Student: The target is an HTH cro/C1-type domain-containing protein.

Target sequence: MLLFRLSDARLFASMKYYRDEAFLQKFGEQLRNIRKGKGFSQEDLANECGLPPSQIGRMERGQLNTAISYLPLIAKILKVPVKQLIDFD

Starting minibinder: EPPDAGMTLEEVIAKIIEILEEFERKGLASRELLDFARSYKERNADSDRKIRNLFRLLVIFRAQ

Computed backbone of the complex, before any changes:
């Protein structure tokens, strides 16, 4: 039995492919503020995390293209609780 | 439309835990994030915002 309608399928597709450039820009700004407050350059933070040199810059510009594991790793290197990375409006 | 639209905070937390448990089984998740979600007790506007931010990031990461 088919349990969804066209509007339901559109909703599920929206959840699966959600991308919000404004939201990702806000996340990038929060990361930038924390990094700068801790005195890390983008390159130094990337190196400490074992990430490609440009990765932090891309994240800060809202160009997220990598795995979820970066959030706790970044928090660990920056010595902040992971919840601080998600504390933005 | 944000993926948390129309969801209560409790529904969002439950889905976060579900996603993070899936990621943990695949070696992709942070134990710290999972512990944060499981132990989350605060019920105010600030905590709601942080939890919904986490959910949105997880949905984006899951799609990649």
């Amino acid at each position: 039995m088919l349990l969804f309608r066209l509007s339901d399928a559109r909703l599920f597709a929206s959840m699966k492919y959600y991308r919000d450039e404004a939201f990702l820009q806000k996340f990038g700004e929060q990361l930038r503020n924390i990094r700068k407050g801790k005195g890390f350059s983008q390159e130094d933070l990337a190196n400490e995390c074992g990430l490609p040199p440009s990765q932090i810059g891309r994240m800060e510009r809202g160009q997220l293209n990598t795995a979820i594991s970066y959030l706790p790793l970044i928090a660990k290197i920056l010595k902040v609780p992971v919840k601080q990375l998600i504390d933005f409006d | 439309e944000p993926p948390d639209a129309g969801m209560t905070l409790e529904e969002v937390i439950a889905k976060i835990i579900e996603i993070l448990e899936e990621f943990e089984r695949k070696g992709l998740a942070s134990r710290e994030l999972l512990d944060f979600a499981r132990s989350y007790k605060e019920r105010n506007a600030d905590s709601d915002r942080k939890i919904r931010n986490l959910f949105r990031l997880l949905v984006i990461f899951r799609a990649q």

Tutor: All structures and binding outcomes here are computed predictions, not experimental measurements.

Student: What do the binder mutations S30->V and E32->P do in the first round?

Tutor: They are predicted to improve binding, and this design becomes the running best. Loop position 30 moves from target P72 to S69, while position 32 trades packing and a backbone hydrogen bond with target V82 for contact with P72. Proline may steady the start of helix 2, but either mutation could be responsible.

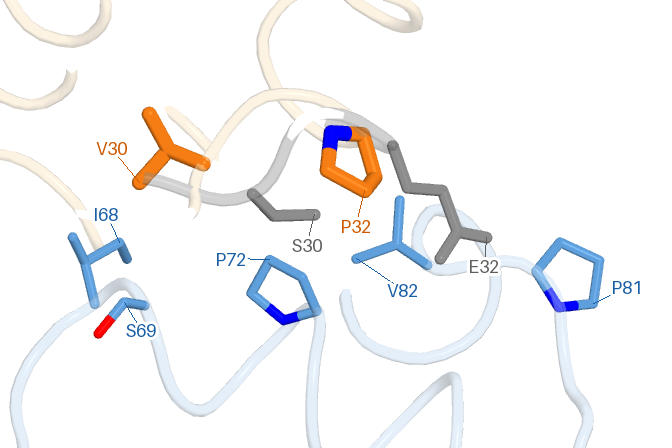
S30->V and E32->P near target S69, P72 and V82, with old side chains gray, new ones orange and target residues blue. Throughout, dashed lines are the polar contacts of just the one model drawn; the text counts only contacts that most of the models share.

Student: What about N53->F with F55->Y?

Tutor: The pair is predicted to be very harmful and is dropped. Binder N53 hydrogen-bonds to the target backbone at I86 and F88, which phenylalanine's side chain cannot do, while binder F55 only grazes target L11. Losing those bonds may matter, but the new pose is too uncertain to interpret.

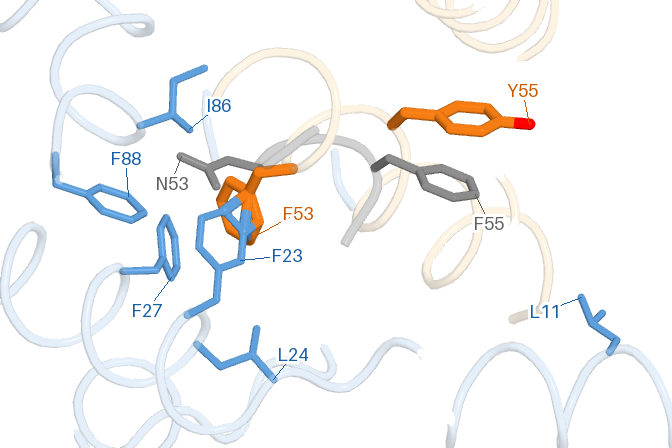
N53->F and F55->Y with target L11, F23, I86 and F88.

Student: And L33->F alone?

Tutor: It is predicted to be helpful and joins the running best. This helix 2 position keeps its contacts with target I68, P72 and V82 and adds L71. The larger ring probably fills that hydrophobic patch better.

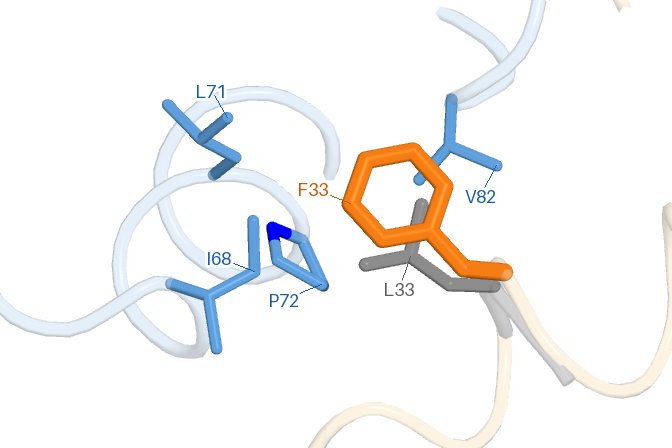
L33->F among target I68, L71, P72 and V82.

Student: How do L57->Y and L58->M fare in helix 3?

Tutor: They are predicted to impair binding greatly, so both leucines stay. Tyrosine retains target F23, F27 and L71, adding I68 and a hydrogen bond to the T66 backbone; position 58 still meets target I68. However, the pose shifts, and binder F36 and K50 lose target I86. Extra bulk may displace the binder.

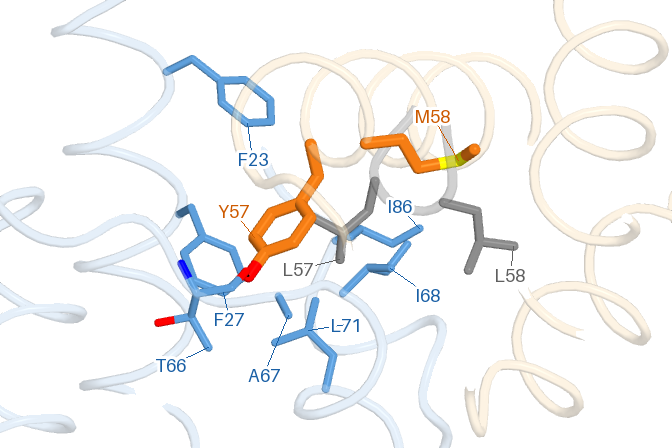
L57->Y and L58->M with target F23, F27, T66 and I68.

Student: What happens with L28->I, R49->Q and N53->D?

Tutor: This round is predicted to be very harmful and is discarded. Binder I28 rests against target S69, but position 49 loses its hold on the target's tail, including a salt bridge to D87 and a hydrogen bond to the F88 backbone. Position 53 loses both backbone bonds, and aspartate probably suits that acidic tail poorly.

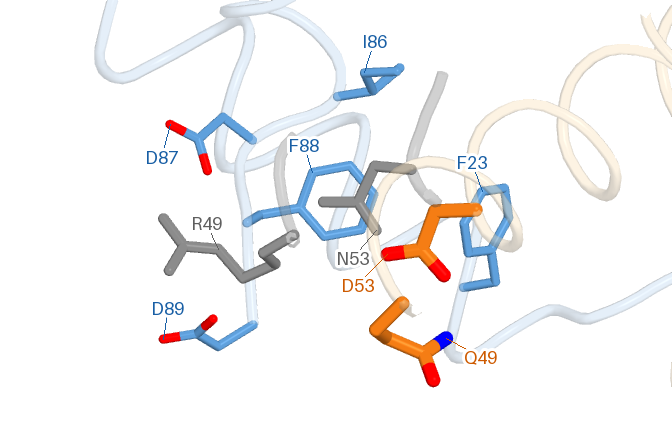
N53->D and R49->Q beside target F23 and I86 through D89.

Student: Does K26->E matter?

Tutor: It is predicted to be harmless, with no gain, so the running best stands. Neither side chain makes lasting contact with the target, which may explain why reversing the charge is tolerated.

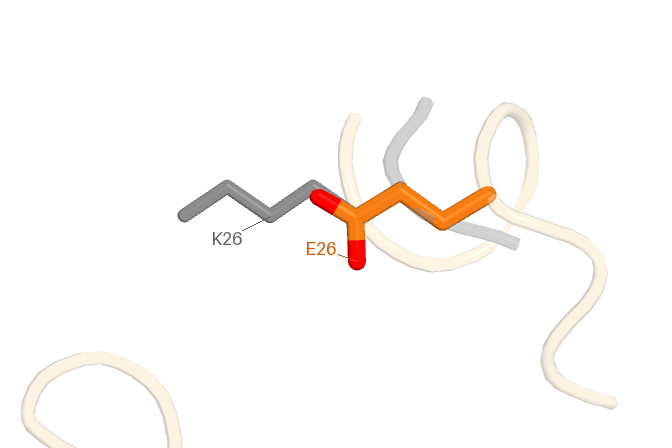
K26->E, with no target residue close enough to draw.

Student: How about L28->Q, F33->I and R56->M?

Tutor: Together they are predicted to impair binding severely and are not kept. All three keep their target neighbours, yet the pose shifts, and binder P32, L54 and L57 lose target V82, I86 and L71, respectively. Isoleucine may fill the ring's space poorly, though its effect is not isolated.

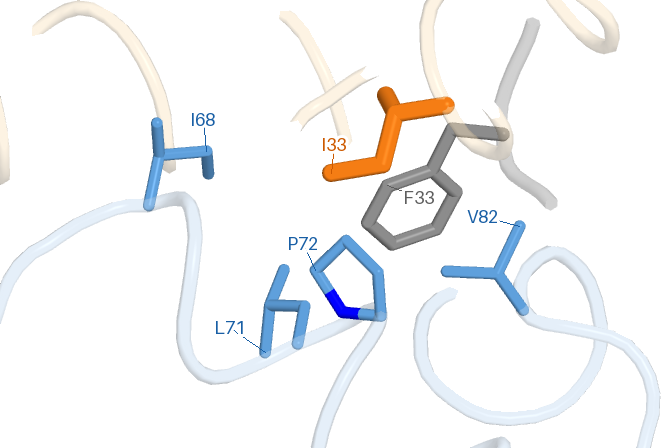
F33->I among target I68, L71, P72 and V82.

Student: What comes of F33->Y with R49->G?

Tutor: Predicted binding is greatly impaired, and neither is retained. Tyrosine touches the same target residues as phenylalanine, while glycine gives up arginine's contacts with target D87, F88 and D89. That loss is a plausible cause, though glycine could also loosen helix 3, and tyrosine's hydroxyl may suit the hydrophobic patch poorly.

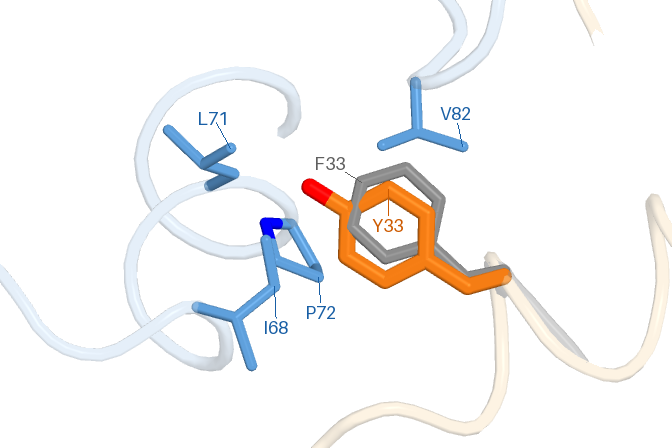
F33->Y near target I68, L71, P72 and V82, with the old binder laid onto the new pose.

Student: And F33->L with D46->N?

Tutor: That combination is predicted to be harmful and is set aside. Asparagine removes a negative charge near target D87, but leucine loses target I68 and L71. This fits the earlier single mutation favoring phenylalanine.

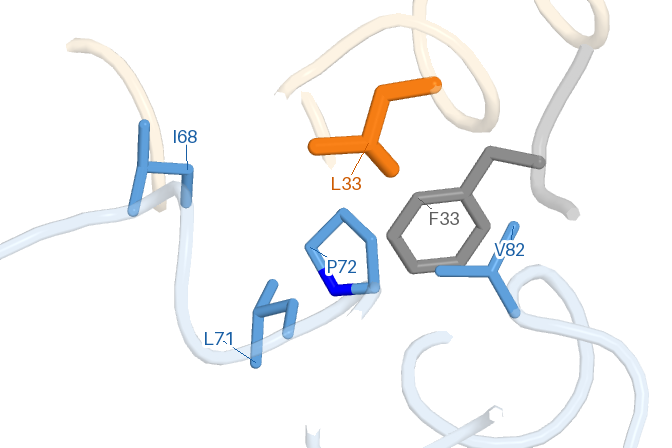
F33->L beside target I68, L71, P72 and V82.

Student: What does L54->I do?

Tutor: It is predicted to be very harmful, so leucine stays. Both side chains touch target I86, but binder F36 now loses that residue, and binder V30 and L57 lose target I68 and L71. Branching closer to the helix backbone may disturb the surrounding packing.

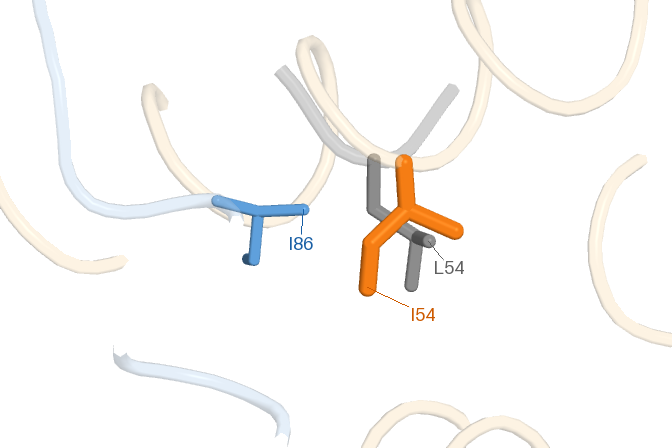
L54->I next to target I86.

Student: What about A29->W, F36->M and L57->W?

Tutor: These are predicted to impair binding strongly and are rejected. Binder W29 lies against target P72 and L73, where alanine made only glancing contact nearby. Binder M36 retains target K83 and I86, and W57 adds target I68, while binder Q64 loses its hydrogen bond to the target L64 backbone. The contacts hardly explain so large a loss, although both rounds with a ring at 57 suggest crowding.

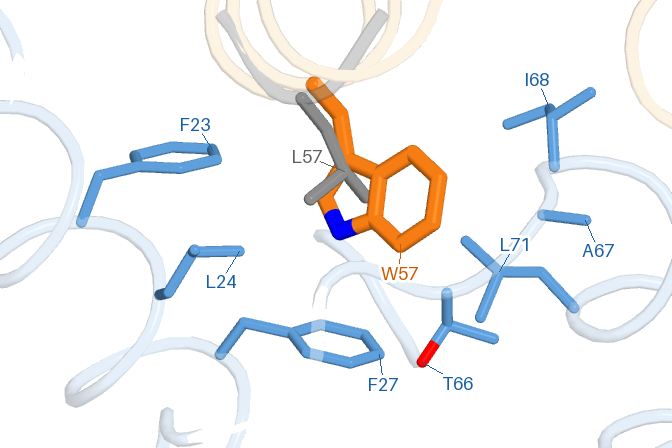
L57->W with target F23, F27, I68 and L71.

Student: How do F33->Y, D46->N and F61->S turn out?

Tutor: They are predicted to be very harmful, leaving the running best unchanged. Tyrosine gains a hydrogen bond to the target I68 backbone but loses L71, and position 46 no longer puts a like charge near target D87. Binder F61 covers target L64, T66, A67, I68 and L71, whereas serine reaches only I68. That lost packing probably contributes.

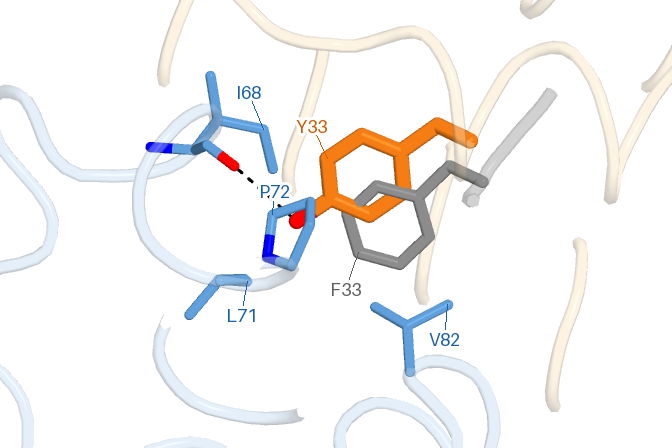
F33->Y with target I68, L71, P72 and V82.

Student: And L9->I?

Tutor: The prediction is neutral, and it is not carried forward. Neither residue engages the target from this helix 1 position. Binder L57 loses target L71, as it does with K26->E, so that contact seems dispensable.

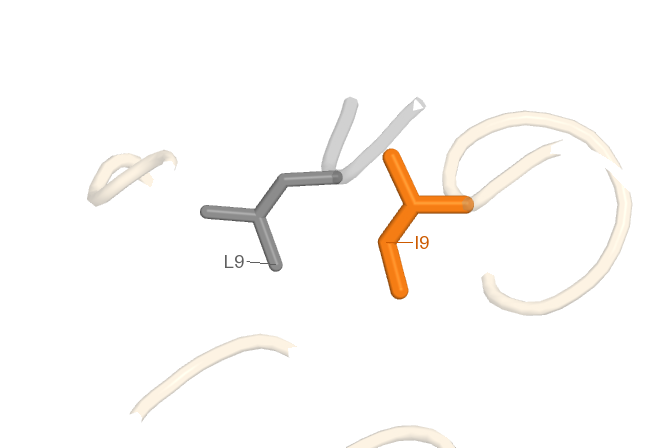
L9->I, with no target residue near enough to show.

Student: What follows from L28->E, R43->E and S47->E?

Tutor: They are predicted to improve binding, and all three enter the running best. Where leucine only brushes the target, binder E28 sits against target I68 and S69, hydrogen-bonding to the serine's side chain and backbone. Position 47, previously out of contact, forms a salt bridge with target K83, while 43 stays unengaged. Binder D46 also no longer lies close to target D87. The new polar contacts plausibly help, but their shares cannot be separated.

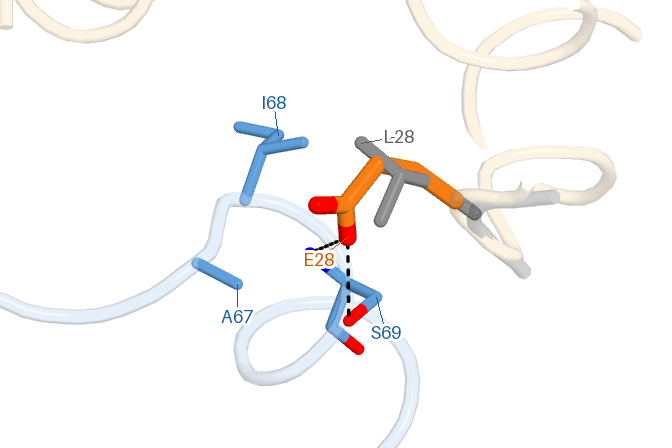
L28->E beside target A67, I68 and S69.

Student: What about I16->A with D46->E?

Tutor: They are predicted to leave binding about the same and are not adopted. Position 16 stays out of contact, while binder E46 brings negative charge back near target D87. Several contacts disappear, including binder E47's salt bridge, without an evident cost.

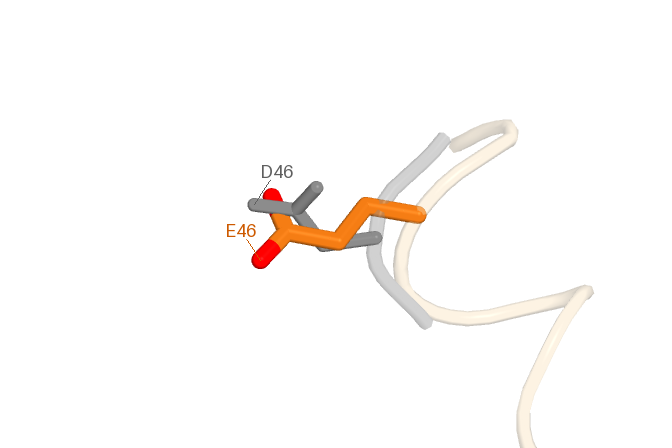
D46->E, with no target residue close enough to draw.

Student: And E1->P, K26->E and I51->A?

Tutor: This set is predicted to be harmless but no help, so it is left out. None of these positions holds a target contact before or after. Binder E47 again loses target K83, suggesting that this bridge is not essential.

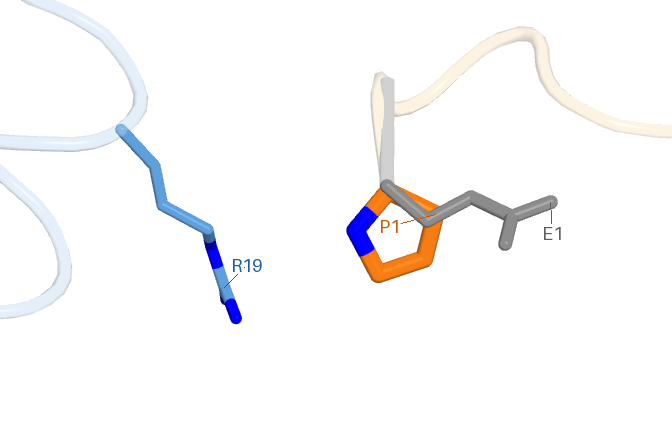
E1->P with target R19.

Student: Which design is best overall?

Tutor: The one carrying L28->E, S30->V, E32->P, L33->F, R43->E and S47->E. It is predicted to bind far better than the start, with a confidently modelled interface.

Final sequence: EPPDAGMTLEEVIAKIIEILEEFERKGEAVRPFLDFARSYKEENADEDRKIRNLFRLLVIFRAQ

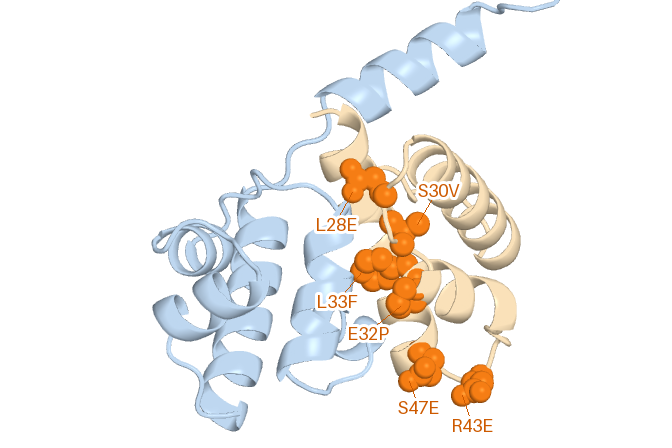
The final complex, with the target pale blue, the binder pale orange and side chains that differ from the start as orange spheres.

Student: What does this target want from a binder?

Tutor: The predictions favor closely fitted hydrophobic packing. Phenylalanine at binder 33, against target I68, L71, P72 and V82, and leucine at 54, against target I86, have the clearest support, since each is compared through a single mutation. Combined rounds also favor keeping binder L57 against target F23 and F27, and binder F61 against target I68 and L71.

Around that core, they favor polar side chains that bond to exposed target backbone: asparagine at binder 53 for target I86 and F88, arginine at 49 for the acidic tail, and probably glutamate at 28 for target S69.

The predictions argue against isoleucine at 54 and, less certainly because mutations come together, against smaller side chains at 33 or 61, tyrosine at 33, large rings at 57, and replacing binder R49 or N53.